How do you grip a protein surface where greasy side chains on strands lie right beside loops full of proline, glycine and polar groups? The greasy parts gain from being covered, but any polar group you bury along with them needs a partner to replace the water it loses. That is the problem posed by our target, a DUF4258 domain-containing protein from Ectothiorhodospiraceae.

Here is the target sequence: MTKDGIGHPLGRGDATRLIHELARNADVTRIFSGHARQRMVERQVHADWVDQVLREGHVDQVRQENGSWRYRVVHVDPWGRTAVVTAIPDPLHLVIVTVTRSE

We start from a helical minibinder of 90 residues: QRYSVLMRLLIEAATREALEDLAERVTRALSPSKAEKFLEAADLGLGIIDRYGGTLSPEEVAQRMYVIFDALIDERDPEVKRVLERVARQ

Here is the predicted structure of the unmutated complex.
Amino acid sequence: MTKDGIGHPLGRGDATRLIHELARNADVTRIFSGHARQRMVERQVHADWVDQVLREGHVDQVRQENGSWRYRVVHVDPWGRTAVVTAIPDPLHLVIVTVTRSE
Amino acid sequence: QRYSVLMRLLIEAATREALEDLAERVTRALSPSKAEKFLEAADLGLGIIDRYGGTLSPEEVAQRMYVIFDALIDERDPEVKRVLERVARQ
């Protein structure tokens, strides 16, 4: 695959598939930003919910910020809707940029 | 175009030797816990340089590293801001 999600965006479907693969790959390191960790504490979002979003959600927004592409992954569960903004700087790292939750 | 101090430093540090030098200068001036986070980001940044340094421009390499540094380093922290600004003047 010639596109890596930094210089050339992945479409929503391709990004969803890649993020699902990265979420299930034990060799991939998840890097939670300070902002994401703060949001998780403030809104009481559990790491298991973030994991579920990454494994089962879908990308509904693609945006470029600071020269790299960000993919917002959303998932609805019985308790609400959780969105996780991700970036993929290389094939072994999945950065959790921020987390939002709405009821 | 306006880049943060950290982003500007990373553009200048898009080689192994430059990033190692940047990490040494920054961590020498930071408290231990913040120095540890900077070293963690720098180690990951070395991997970015190894993978992409031969094919991407310094700005493009820095953009990938910045994703990681921005996640691990709080640029708004007064200690971090002061240290990065001091290093940038050197």

Every structure and every effect on binding you will hear about is a prediction, presumably a reasonable guess, and none has been measured.

At the outset, the binder's third and fourth helices face the target's strand residues I31, H93 and V95, its loop from P89 to L92, and loop residues around I6, S33 and N66. Edits are always to the binder, and each variant is made from and compared with the best design so far, which I call the baseline.

We begin with I68W, in the fourth helix, where the isoleucine rests against the target's I31 and P89. The variant's predicted affinity falls sharply. No reliable bound arrangement emerges, so we cannot say what the tryptophan touches. Its double ring may simply be too bulky for the space between strand and loop.

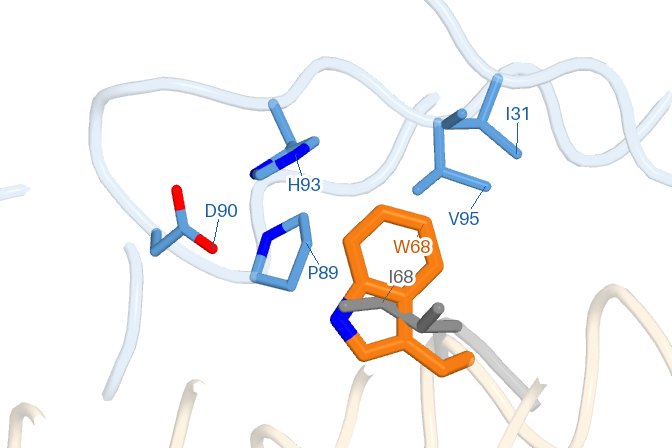
I68W beside the target's I31, P89, H93 and V95, with the old side chain in gray, the new one in orange and target residues in blue. Dashes in these pictures mark polar contacts in a single prediction; some don't hold up in repeat predictions, and the text doesn't count them.

Next comes G54A+L56H, in the binder loop between the third and fourth helices, where neither original residue keeps a steady contact with the target. The bottom line is improved predicted binding, and the pair becomes our baseline. The new residues make no steady contact either. Elsewhere, binder D70 gains a hydrogen bond to target N66, while binder I48 leaves target P89 and binder Q63 leaves target G67. Perhaps the loop adjusts how the helices sit, but the contacts do not explain the gain, and neither edit can claim it alone.

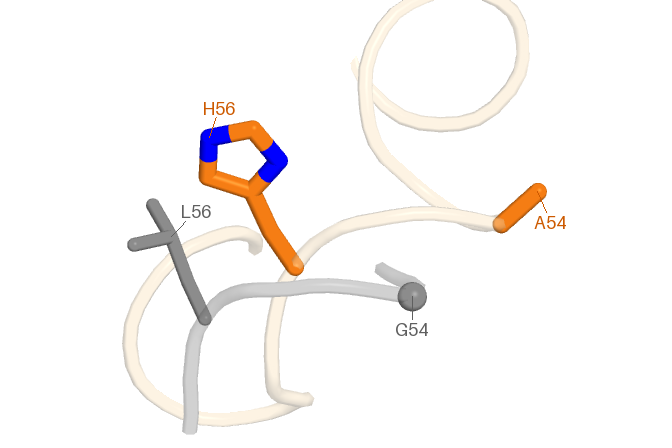
G54A and L56H, with no target residue near enough to draw.

Now take I68E, at that same isoleucine lying against target I31 and P89. The computed verdict is strongly detrimental. The binder finds no dependable placement on the target. A likely reason is that a carboxylate is expensive to strip of water, and these hydrocarbon neighbors offer it nothing in exchange.

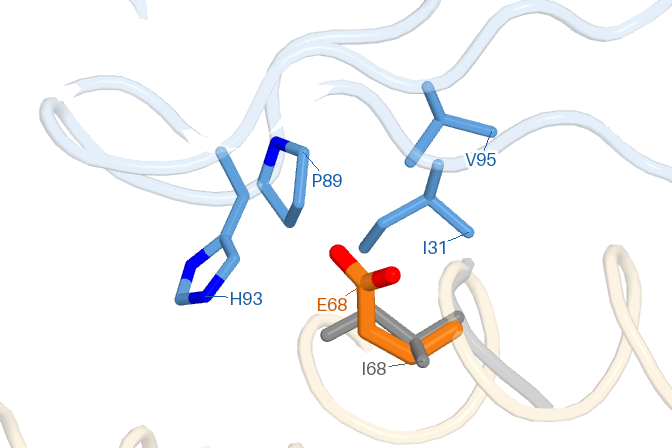
I68E laid onto the earlier design's pose, with target I31, P89, H93 and V95.

R64E reverses a charge in the fourth helix. The arginine leans on target I6 and hydrogen-bonds to the backbone of target P89. Against the baseline, the prediction is a large regression. Glutamate still touches I6, but the hydrogen bond is gone, and the contacts of binder I48 with target D90 and binder V67 with target P89 go too. A few new contacts with the target's I6 and G67 do not compensate. Arginine can donate to a backbone carbonyl and glutamate cannot, and the nearby target D90 probably makes a negative charge less welcome still.

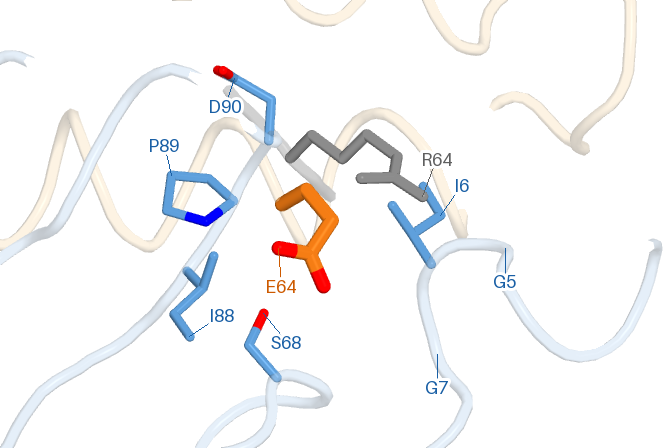
R64E among the target's I6, I88, P89 and D90.

Over in the third helix we have R51H, at an arginine that lies along the target's P91 and L92. Predicted affinity goes down, and by a lot. The histidine has no lasting contact with the target. We tend to think of arginine as a charge, but it is also a long, flexible arm, and that reach seems to be what gets it to this loop.

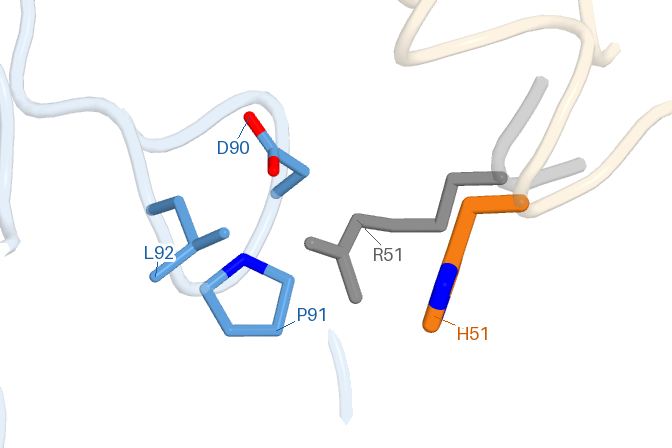
R51H next to target D90, P91 and L92.

I48V removes a single carbon from a third-helix residue that sits against target D90. The variant's modelled affinity decreases. Valine only grazes D90, and the hydrogen bond from binder D70 to target N66 disappears. Presumably that extra carbon is needed to span the gap between helix and loop.

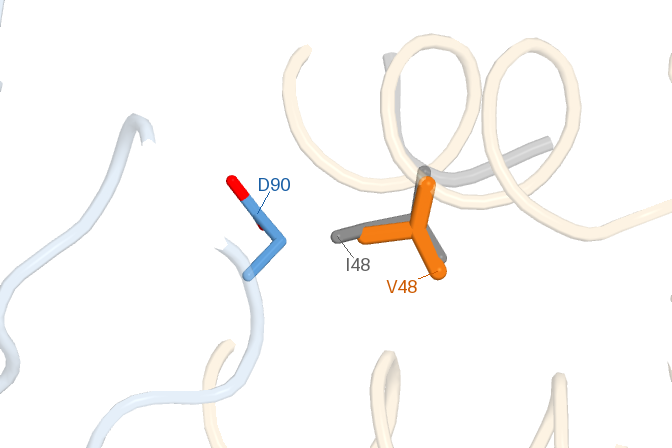
I48V opposite target D90.

With Q63E we swap an amide for an acid in the fourth helix, where the glutamine touches target I6. The bottom line is much poorer predicted binding. Glutamate holds no steady contact, and binder D70 again loses its bond to target N66. Since the two side chains have almost the same shape, the likely cause is the added charge or the loss of the amide's ability to donate hydrogen bonds.

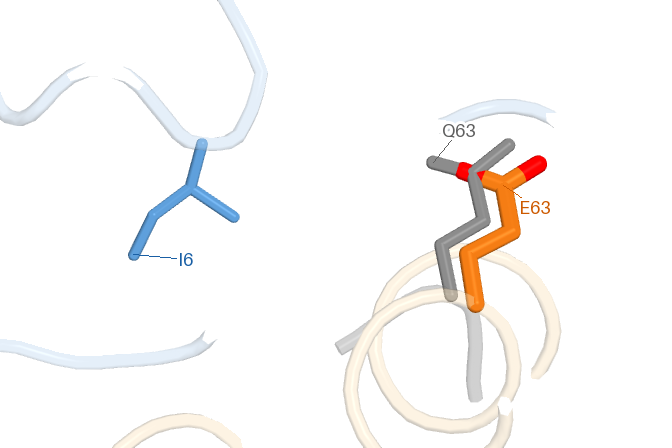
Q63E near target I6.

Further along that helix is A71Q. The alanine nestles against target S33, and its backbone forms a hydrogen bond with the backbone of target G34. The computed verdict is heavily detrimental. The prediction cannot settle on a bound complex. Where two backbones come this close, there is probably little room for a long side chain.

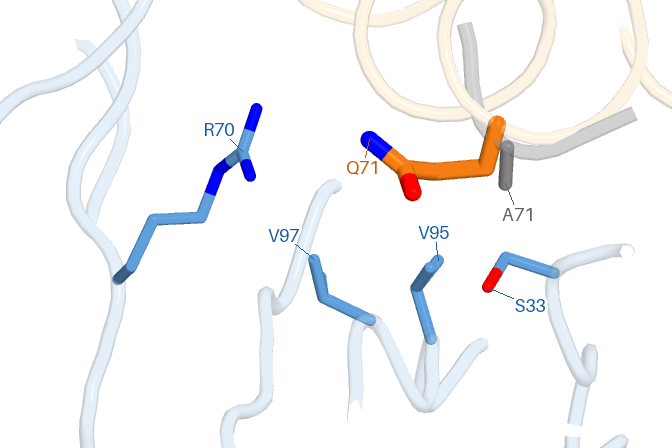
A71Q with the target's S33, R70, V95 and V97.

A71N puts a shorter amide in place of the same alanine, with its S33 contact and its backbone bond to G34. Relative to the baseline, this is a large predicted step backward. Asparagine keeps both interactions and also reaches target V95, but binder V67 loses its own contact with V95. It looks as though the polar amide crowds out a better, hydrophobic partner for that valine. So gaining a contact at the edited position does not guarantee a better interface.

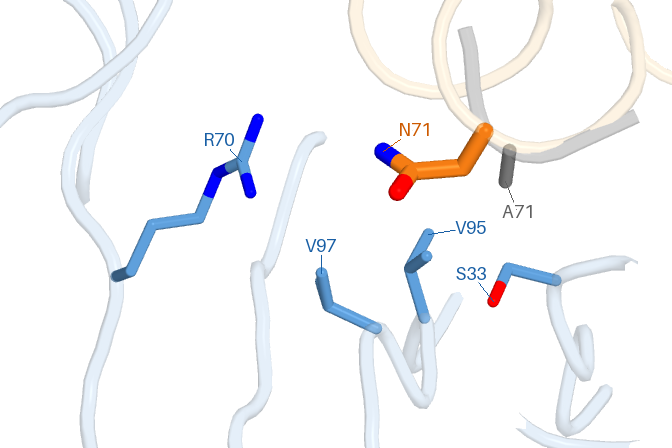
A71N with target S33, R70, V95 and V97 around it.

We return to the isoleucine against target I31 and P89, this time with I68F. Predicted affinity goes up, and we carry the edit forward. Phenylalanine keeps both partners and extends to target H93 and V95. Binder Y3 and S4 now engage target N66, and binder I48 regains target P89, although binder D70 lets go of N66 and binder L72 of target I31. Taken with tryptophan and glutamate, this suggests a hydrophobic hollow that isoleucine underfills and a single flat ring suits.

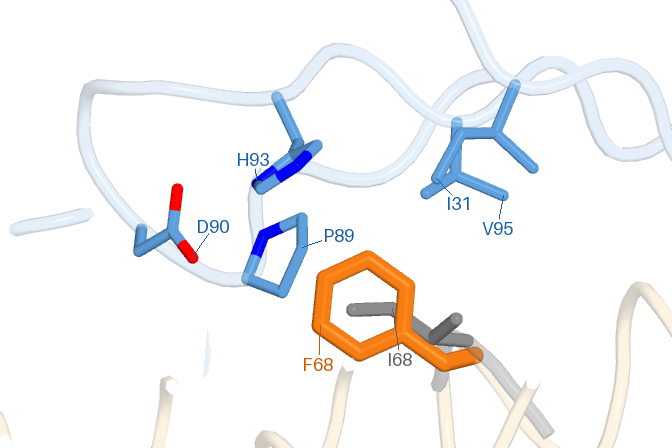
I68F amid the target's I31, P89, H93 and V95.

L44M+R51F changes the third helix in two places. The leucine touches target I31 and H93, and the arginine touches target P91. The variant's expected affinity drops steeply. Methionine keeps I31 but loses H93, phenylalanine hardly meets P91, and binder Q63 loses a backbone hydrogen bond to target S68. We cannot divide the blame, though the weak contact at 51 echoes the histidine result and suggests that a ring is a poor stand-in for this arginine.

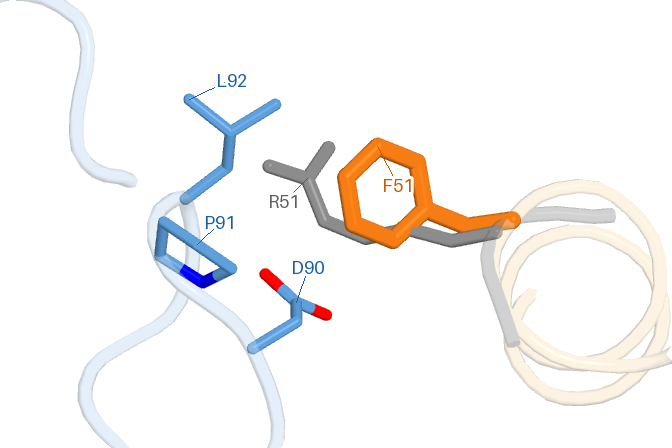
The R51F edit of this pair, with target D90, P91 and L92.

Now consider V67M, in the fourth helix, where valine touches the target's A87, P89 and V95. The bottom line is better predicted binding, so methionine joins the baseline. It keeps A87 and P89, gives up V95, and picks up target S68 and I88, while binder R64 stops leaning on target I6. The longer, unbranched chain can probably thread toward surface that valine cannot reach. Giving up V95 may cost little, now that binder F68 covers it.

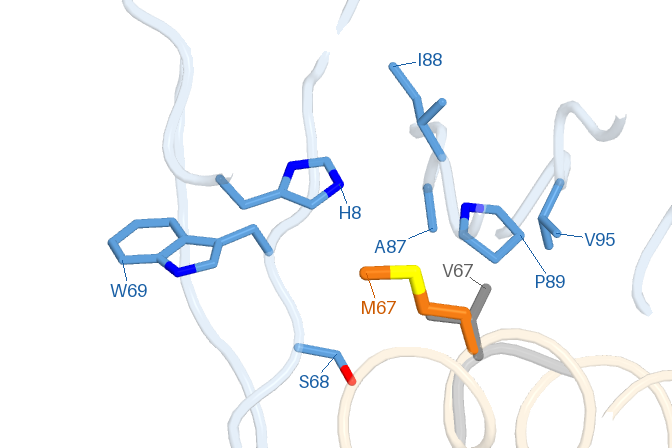
V67M with the target's S68, A87, I88, P89 and V95.

In M7F+L44Y, two aromatic rings go in. The methionine, in the first helix, rests on target N66, and the leucine on target I31 and H93. The predicted verdict is detrimental. Phenylalanine merely brushes the target's N66 and G67, tyrosine keeps the leucine's partners, and binder R64 gains a contact with target P89. The looser fit at N66 may matter, but either edit could be responsible.

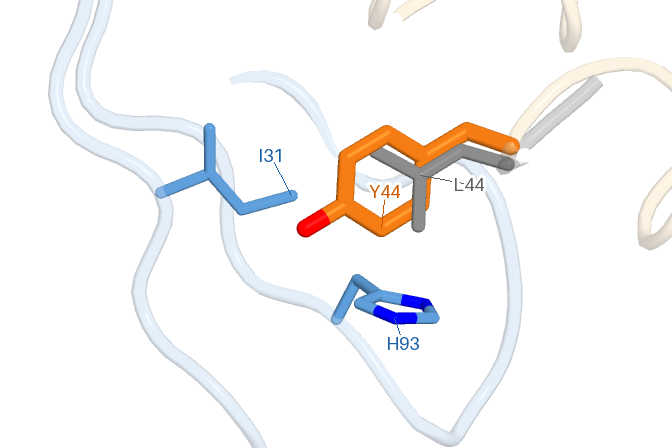
The L44Y edit of this pair, beside target I31 and H93.

L44Y+M67V pairs that tyrosine with a return to valine. Before the change, the leucine meets target I31 and H93, and the methionine meets target S68, A87, I88 and P89. The prediction is a regression from the baseline. Tyrosine again finds no new partner, while valine recovers V95 and loses S68 and I88. Undoing a helpful edit could account for this, so we still do not know what tyrosine does by itself.

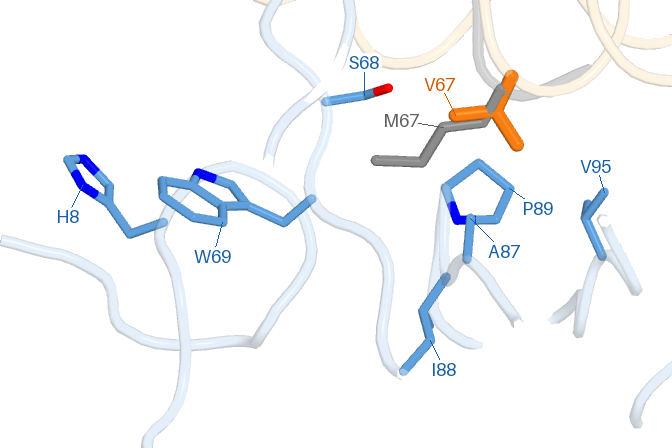
The M67V edit of this pair, with target S68, A87, I88, P89 and V95.

S4A+A71L acts on separate parts of the interface. The serine, near the binder's N-terminus, hydrogen-bonds to target N66 through both side chain and backbone, and the alanine sits against target S33 and G34. Computed affinity goes far down. No trustworthy docked structure results. Losing the serine hydroxyl could hurt, and leucine could overfill position 71, but this variant cannot separate those explanations.

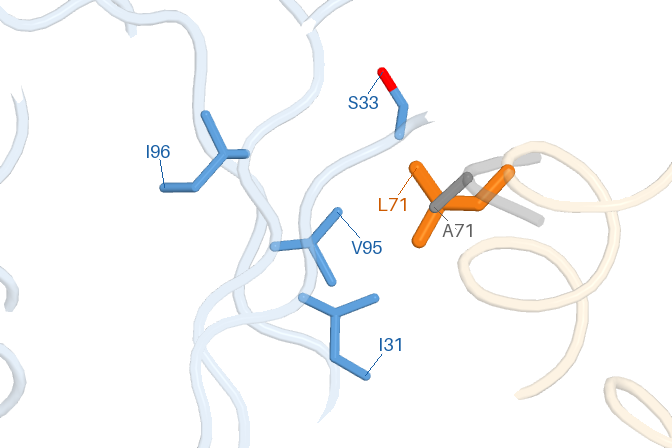
The A71L edit made alongside S4A, with target I31, S33, V95 and I96.

Q63N+A71L combines that leucine with a shortened amide. In the current baseline, the glutamine lies against target G67 and hydrogen-bonds to its backbone, while its own backbone bonds to target S68. The alanine is still at target S33 and G34. The variant's predicted affinity decreases greatly. Once more, the binder's placement is too uncertain to read. The shared leucine makes crowding a natural suspect, although asparagine may also fall short of G67.

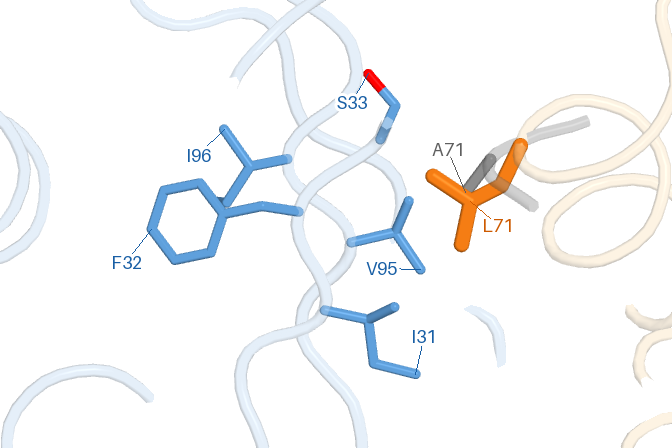
The A71L edit made alongside Q63N, with target I31, F32, S33 and V95.

Q63L+A71G removes the amide from the glutamine at target G67 and S68, and the methyl from the alanine at target S33 and G34. The bottom line is far weaker modelled binding. Leucine touches the target's I6 and G67 without the glutamine's hydrogen bonds, and glycine only skims S33, G34 and V95. Binder I48 also loses target P89, and binder R64 its bond to the backbone of target I6. Both edits plausibly contribute, since leucine's side chain cannot hydrogen-bond and glycine tends to loosen a helix.

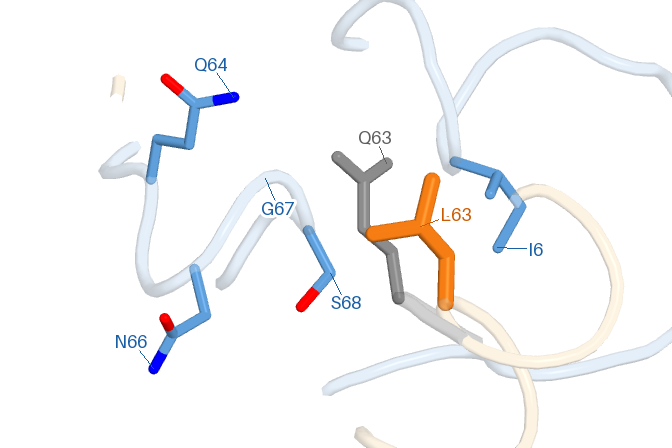
The Q63L edit of this pair, with target I6, N66, G67 and S68.

R2E reverses a charge at the binder's N-terminus, where the arginine has only a glancing contact with target N66. The computed verdict is inconsequential, and we keep the baseline. Glutamate's contact is just as faint. This position probably faces mostly water, which accommodates either charge.

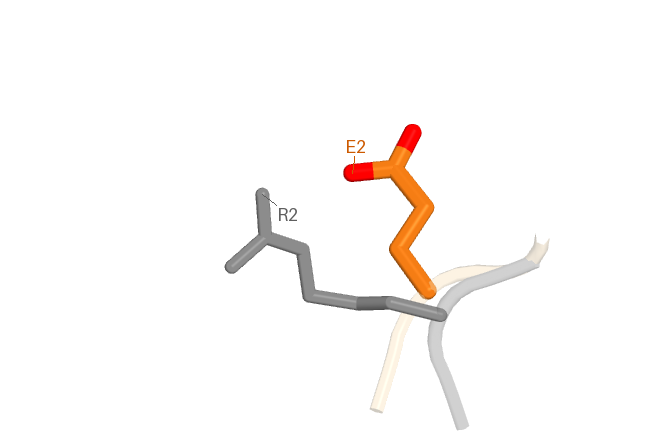
R2E, with no target residue close enough to be shown.

And then there is R64I, at an arginine that by now hydrogen-bonds to the backbones of target I6 and P89. Measured against the baseline in prediction only, this is a regression. Isoleucine touches both residues but bonds to neither, and binder Q63 loses its hydrogen bond to target G67. As with glutamate, the likely cost is the missing donor, which hydrophobic contact does not make up for.

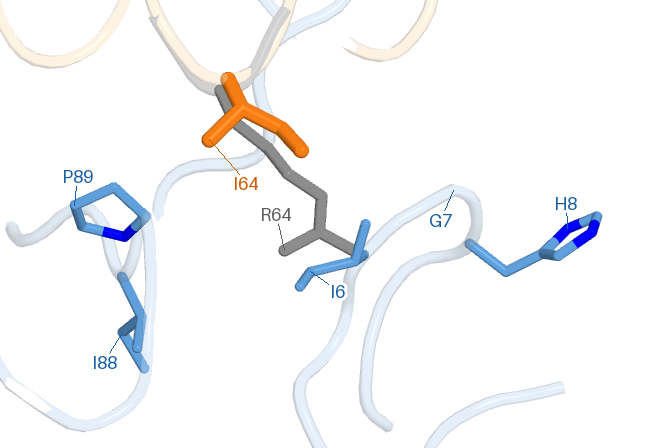
R64I among the target's I6, H8, I88 and P89.

So the best design overall carries G54A+L56H+V67M+I68F. It is predicted to bind far better than the start, with a confidently modelled interface.

Here is its sequence: QRYSVLMRLLIEAATREALEDLAERVTRALSPSKAEKFLEAADLGLGIIDRYGATHSPEEVAQRMYMFFDALIDERDPEVKRVLERVARQ

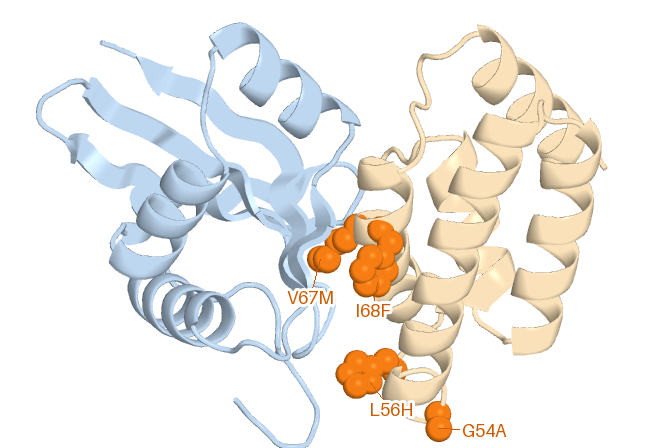
The final complex, with the target in pale blue, the binder in pale orange and the side chains that differ from the start as orange spheres.

What, then, does this target want? The predictions favor a closely fitted hydrophobic center on the binder's fourth helix: phenylalanine at 68 over target I31, P89, H93 and V95, and flexible methionine at 67 reaching target S68, A87 and I88. They favor alanine at 71, where the binder's backbone meets target G34. Beside that center, they favor hydrogen-bond donors for the target's loop backbones, with glutamine at 63 and arginine at 64.

On the third helix, the predictions favor enough length to meet the target's P89 to P91 loop, meaning isoleucine at 48 and arginine at 51. Leucine at 44 and the binder's S4 and M7 at target N66 are reasonable to keep, though they were changed only in pairs. The loop edits at 54 and 56 help together, for reasons the contacts leave open. What the predictions disfavor is glutamate at 63, 64 or 68, tryptophan at 68, larger side chains at 71, and any swap at 48 or 51 that leaves the side chain short of the target.